# Swapping residues in a minibinder against a bacterial UPF0033 protein

The target is a bacterial UPF0033 domain-containing protein.

Target sequence: MGLFSKKTEPAHGAGQSTQAVLPDGTRLVIKQQINCLGDSCPRPQLMTKKALSTAVPGDAFEVLIDNATSMEAIPPMMKDLRSSHLATVRADRCWHVYVRKD

Starting binder sequence: PSMEEIAEALDSMQRKMQRIIEALERRVEAKRNGGEPEDEELEEKLMSPKIALYTFLAIKRQILQ

Computed backbone of the complex, before any changes:
Amino acid sequence: MGLFSKKTEPAHGAGQSTQAVLPDGTRLVIKQQINCLGDSCPRPQLMTKKALSTAVPGDAFEVLIDNATSMEAIPPMMKDLRSSHLATVRADRCWHVYVRKD
Amino acid sequence: PSMEEIAEALDSMQRKMQRIIEALERRVEAKRNGGEPEDEELEEKLMSPKIALYTFLAIKRQILQ
Repeated sequence: MGLFSKKTEPAHGAGQSTQAVLPDGTRLVIKQQINCLGDSCPRPQLMTKKALSTAVPGDAFEVLIDNATSMEAIPPMMKDLRSSHLATVRADRCWHVYVRKD
Repeated sequence: PSMEEIAEALDSMQRKMQRIIEALERRVEAKRNGGEPEDEELEEKLMSPKIALYTFLAIKRQILQ
């Protein structure tokens, strides 16, 4: 019962892994969706880095971003994080950026 | 300011950021060549200016498109 005595972390999503189908038809198991809607630079970049820094090889993430600058800045970061940018998909009000730990 | 003046200022800022990153990278390489184990704290320090550079490049492209 320590939730109120510590900073609250996002809800644990171990049972909430989802699948995405990328534009090329690739099926991808998403370990975590990272919601960066409404965030300004550099918060989406930092959240993506945090997720990938603790990821094991093969872990994939879907980052939701509505800031064009942050969306553009994430793919070039991937090599430094031993990771790969798989796709950026434009949605109605945001982008979905798919990345995977190598 | 003219678009040319804006571009020159953005290029100047970019070069300064790149010099900082290059200096930090040389320090990381020197430590690695000295046989030290990987230093996660130093590598973490290098990621902040790299993120700033990639963010800046995205901004520059938006301004000059």

Every structure and binding outcome here is a computed prediction, not a measurement.

## 1. E44→N + A58→G

In the starting binder, E44 forms a salt bridge with target K49, and A58 rests against target T69 and E72. The design ranks worse than the start, which remains the running best. Its position on the target is too uncertain to read contacts from. Asparagine lacks the charge for a salt bridge, and glycine removes a methyl group while loosening a helix, so either swap could be responsible.

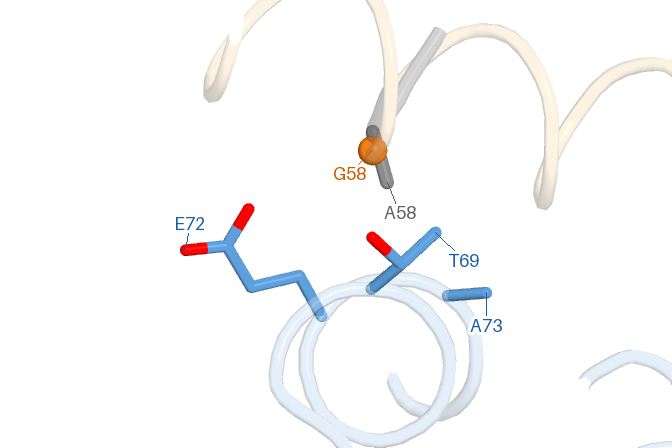
A58→G beside target T69, E72 and A73, with the old side chain gray, the new residue orange and the target's residues blue. Dashes in these pictures mark polar contacts in a single prediction; only those that persist from model to model count as bonds in the text.

## 2. E38→P + Y54→R

Binder E38 lies in a loop with no lasting target contact, whereas Y54 covers target A73, P76 and M77 and hydrogen-bonds to D80. This pair ranks worse than the running best, and no reliable complex emerges. Arginine probably suits that nonpolar patch less than an aromatic ring does, though proline may also disturb the loop.

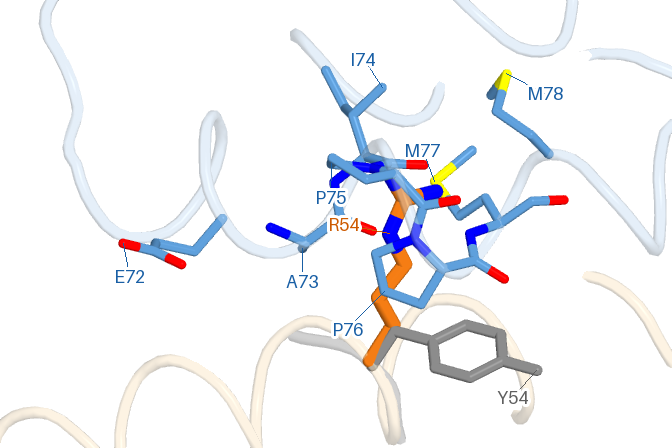
Y54→R laid onto the earlier design's pose, near target A73, P76 and M77.

## 3. E44→R + A58→E

The swaps replace binder E44, the partner of target K49, and binder A58, which meets target T69 and E72. The result ranks worse. New contacts cannot be assigned, but repulsion is a plausible cause: the original arrangement would put arginine near the target's positive K49 and glutamate near its negative E72.

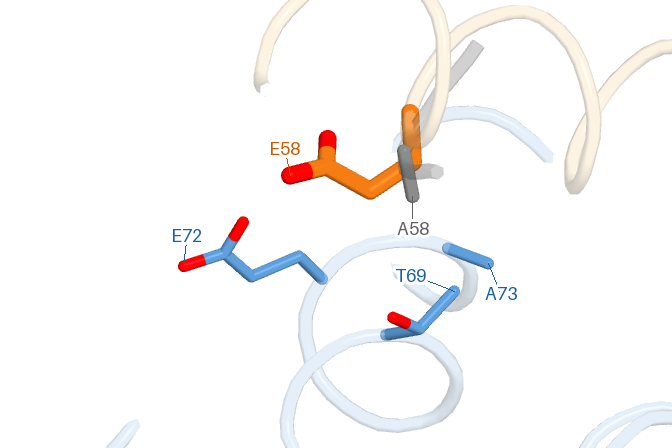
A58→E with target T69, E72 and A73.

## 4. K50→M + A58→G

Binder K50 lies against target D80 and forms a salt bridge with it, while binder A58 touches target T69 and E72. Against the running best, the design ranks worse, and its placement is uncertain. Methionine keeps much of lysine's length but none of its charge, which may matter beside an aspartate. Glycine could equally be the problem.

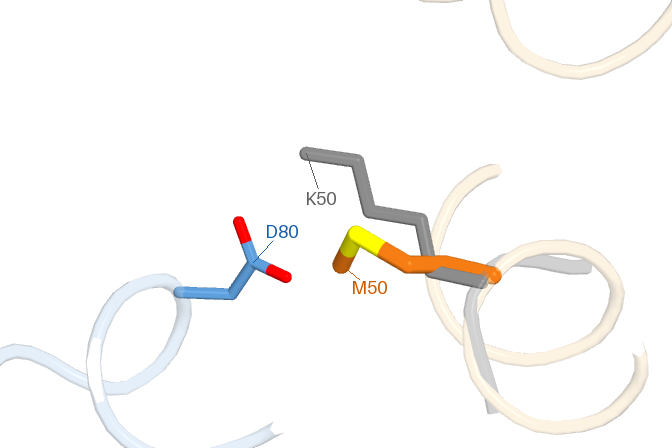
K50→M superimposed on the earlier design's pose, beside target D80.

## 5. E44→D + K50→N

Both old binder residues make salt bridges, E44 to target K49 and K50 to target D80. The combination ranks worse, with no dependable picture of the interface. Aspartate keeps its charge on a shorter side chain, whereas asparagine gives up both charge and reach, making K50→N the likelier cause.

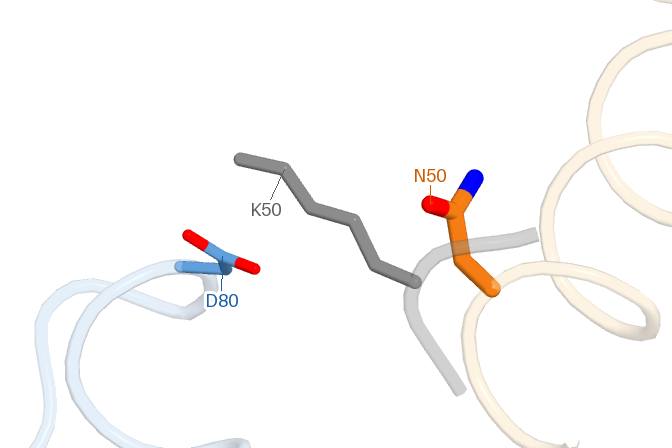
K50→N next to target D80.

## 6. Y54→W + I59→Q

Binder Y54 sits on target A73, P76 and M77 with a hydrogen bond to D80, and binder I59 leans on target T69. Swapping both gives a design that ranks worse and cannot be placed reliably. Tryptophan is bulkier than tyrosine and lacks its hydroxyl, so an aromatic ring alone may not be enough, though the glutamine's effect cannot be separated out.

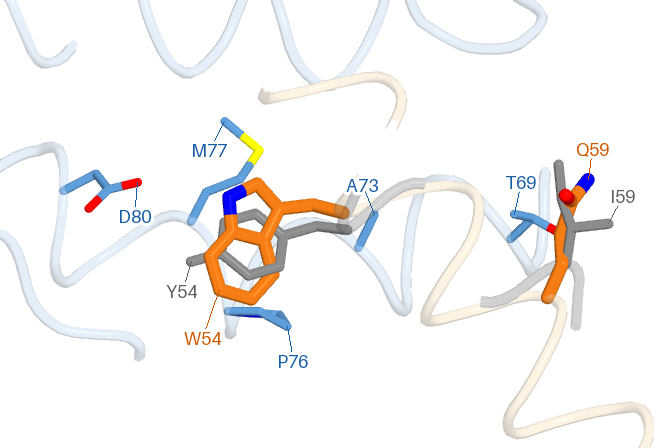
Y54→W + I59→Q among target T69, A73, P76, M77 and D80.

## 7. M47→F + Q62→R

Binder M47 nestles against target K49 and L81, and binder Q62 only grazes target T69 and E72. The design ranks about the same, so the start stays the running best.

Binder F47 keeps the methionine's contacts and adds target M77 and D80, while binder R62 forms a salt bridge with target E72. However, binder A58 loses its contact with target T69. Gains and losses may cancel; extra contacts do not necessarily improve a design.

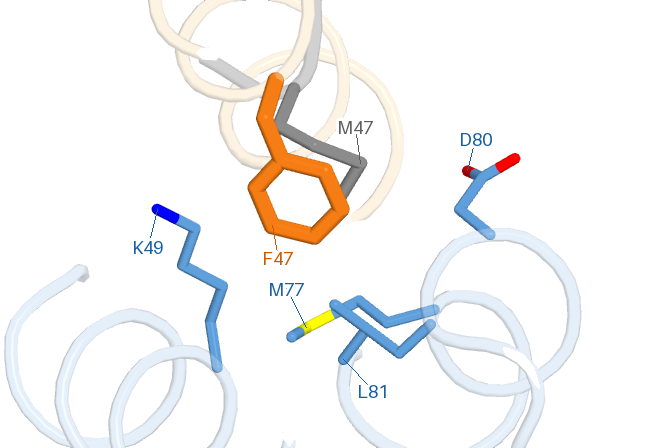
M47→F with target K49, M77, D80 and L81.

## 8. E44→D + Q62→R

Binder E44 pairs with target K49, and binder Q62 brushes target T69 and E72. This design ranks better and becomes the running best, carrying both swaps forward.

Binder D44 keeps the salt bridge, and R62 makes only glancing contact with target A68, T69 and E72. These contacts do not explain the gain, although a positive charge near target E72 may help. Since aspartate is tolerated here, suspicion in design 5 falls further on K50→N.

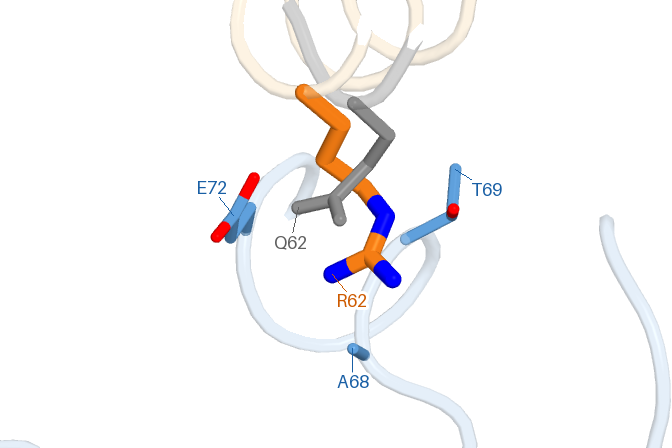
Q62→R near target A68, T69 and E72.

## 9. T55→L + R62→N

Binder T55 touches target C41 and hydrogen-bonds to Q45, while binder R62 skims target A68, T69 and E72. The design ranks far worse than the new running best, and its contacts are unresolved. Leucine cannot make threonine's side-chain hydrogen bond and may crowd the site. Losing the arginine's charge could add to the cost.

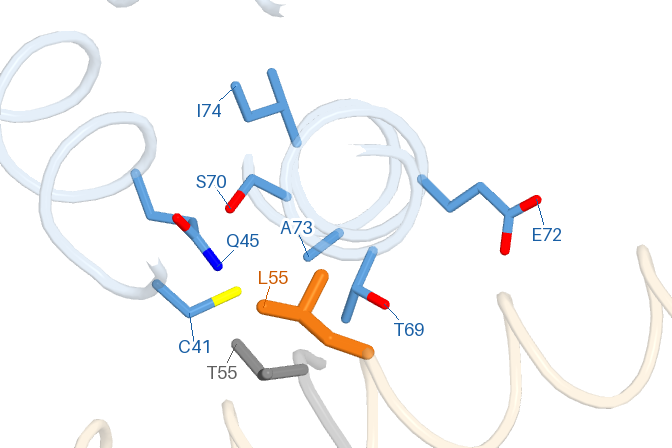
T55→L laid onto the earlier design's pose, with target residues including C41, Q45 and A73.

## 10. I51→M + R62→Q

Binder I51 fits against target Q45 and M77; binder R62, lightly touching target A68, T69 and E72, reverts to its starting identity. This pair ranks far worse, leaving no trustworthy placement. Flexible methionine may fill the space less well than branched isoleucine, but the reversion also undoes part of design 8.

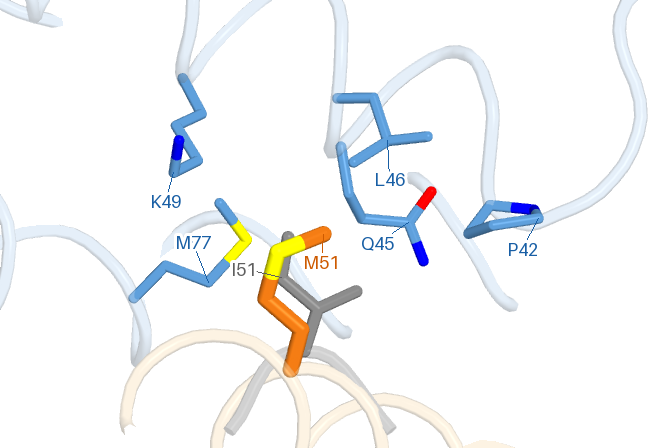
I51→M with target residues including Q45, K49 and M77.

## 11. K50→H + I59→L

Binder K50 supplies the salt bridge to target D80, and binder I59 contacts target T69. With both replaced, the design ranks far worse. The prediction settles on no clear complex. Histidine is shorter than lysine and mostly uncharged at neutral pH, so a lost salt bridge is a reasonable guess, although leucine's different shape may contribute.

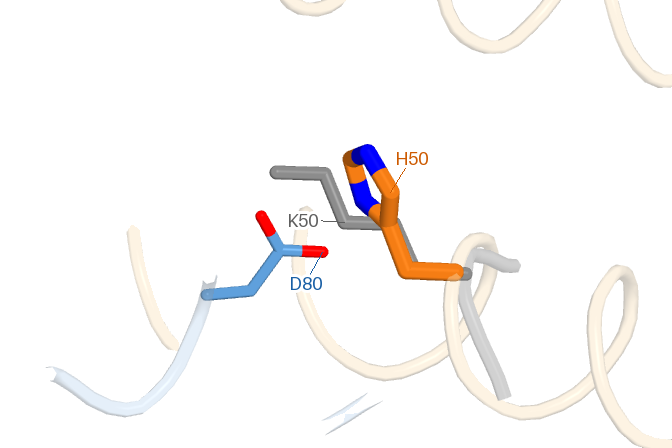
K50→H beside target D80.

## 12. D11→E + M13→Q

Binder D11 and M13 belong to the first helix, and neither touches the target consistently. The design ranks better, and both swaps join the running best. The new residues make no steady contact either, so the interface offers no explanation. Glutamate favors helices more than aspartate does, so the benefit may lie in the binder's own fold.

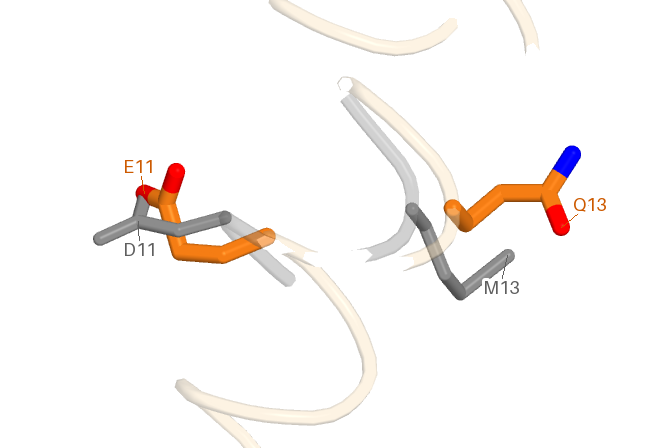
D11→E + M13→Q, with no target residue close enough to be drawn.

## 13. E40→P + I59→A

Binder E40, early in the second helix, has no persistent target contact, while binder I59 rests on target T69. Together the swaps rank better and are carried forward.

Binder P40 also stays clear of steady contact, and A59 only just reaches target T69. A large side chain at binder position 59 therefore seems dispensable. Proline can suit the beginning of a helix and might stiffen this one, but neither swap can be credited alone.

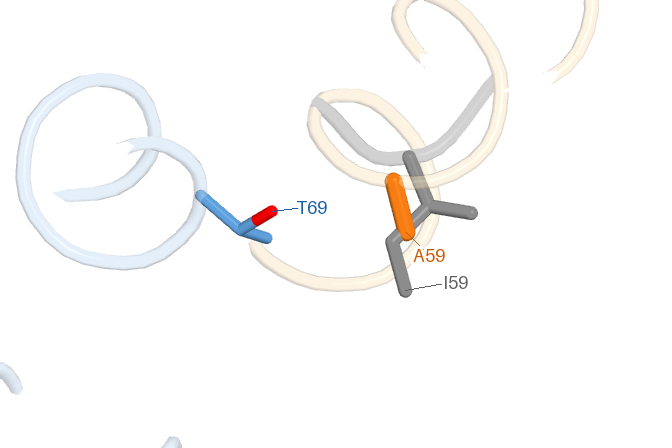
I59→A next to target T69.

## 14. K50→N + I51→W

These binder neighbors have different jobs: K50 pairs with target D80, and I51 presses against target Q45 and M77. The design ranks far worse than the running best, and how it would dock is unclear. Asparagine removes the charge, and tryptophan is probably too large for the space isoleucine occupies.

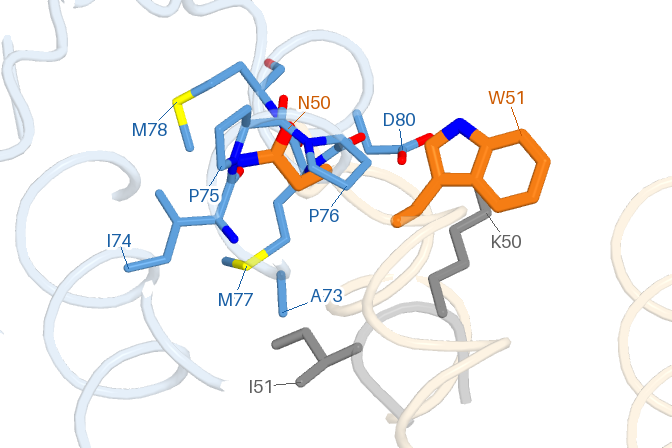
K50→N + I51→W overlaid on the earlier design's pose, near target P76, M77 and D80.

## 15. M47→R + A58→M

In the running best, binder M47 contacts target K49, D80 and L81, and binder A58 sits close against target T69 and E72. This combination ranks far worse and yields no credible arrangement. Arginine may be repelled by target K49, and methionine may not fit where a single methyl group did.

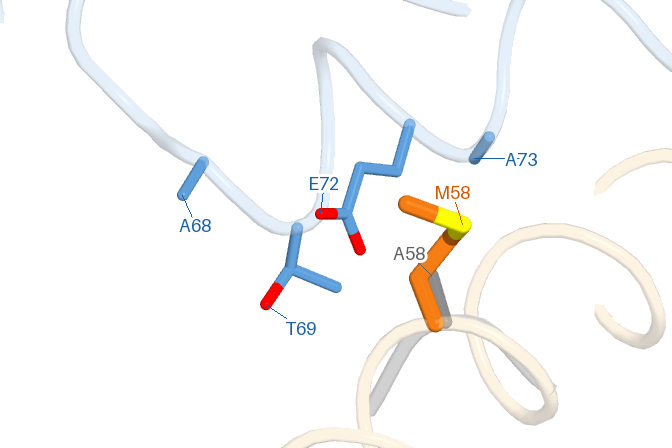
A58→M laid onto the earlier design's pose, beside target A68, T69, E72 and A73.

## 16. M47→L + P49→Q

Binder M47 lies against target K49, D80 and L81, while the binder's own P49, within the second helix, has no regular target contact. The design ranks better and takes over as the running best.

Binder L47 retains only the contact with target K49, and binder Q49 gains none, so the contacts do not account for the improvement. Proline inside a helix interrupts backbone hydrogen bonding, and removing it plausibly steadies the helix that carries the interface. Leucine may contribute too.

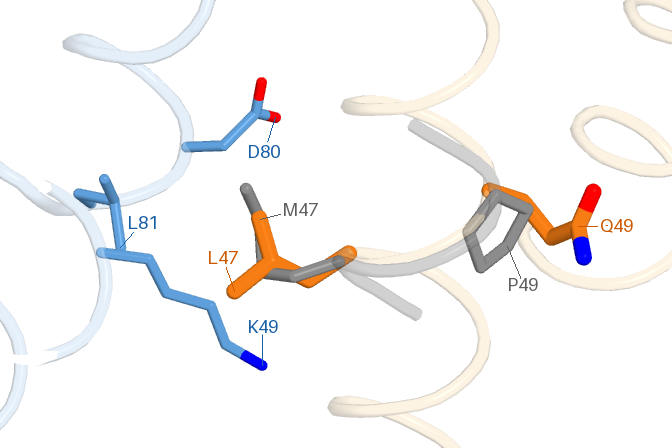
M47→L + P49→Q with target K49, D80 and L81.

## What this target wants from a binder

Design 16 is the overall best. It ranks far better than the start, has a confidently predicted interface, and carries D11→E + M13→Q + E40→P + E44→D + M47→L + P49→Q + I59→A + Q62→R.

Final binder sequence: PSMEEIAEALESQQRKMQRIIEALERRVEAKRNGGEPEDPELEDKLLSQKIALYTFLAAKRRILQ

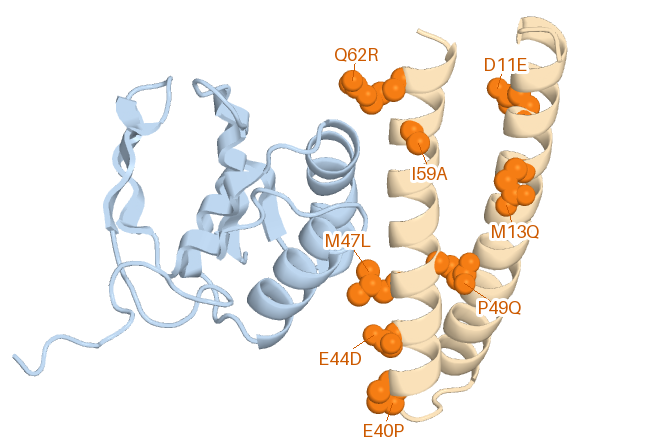
The final complex, with the target pale blue, the binder pale orange and the side chains that differ from the start as orange spheres.

The predictions favor an interface carried by the binder's second helix, with its center unchanged. That means branched, nonpolar I51 against target Q45, K49 and M77; aromatic Y54 on target P76 and M77, hydrogen-bonded to D80; small, polar T55 at target C41 and Q45; and compact A58 against target T69 and E72.

Around this center they favor complementary charges: acidic binder D44 for target K49, basic binder K50 for target D80, and basic binder R61, which is never swapped, for target E72. Binder position 47 accepts several nonpolar side chains, position 59 can be small, and binder R62 ends up resting on target T69. Away from the contacts, residues that support the helices appear helpful.

The predictions argue against removing or reversing the paired charges, enlarging the central side chains, or placing glycine or proline within the contacting stretch of helix. Because every design changes two residues at once, these preferences for single positions remain inferences.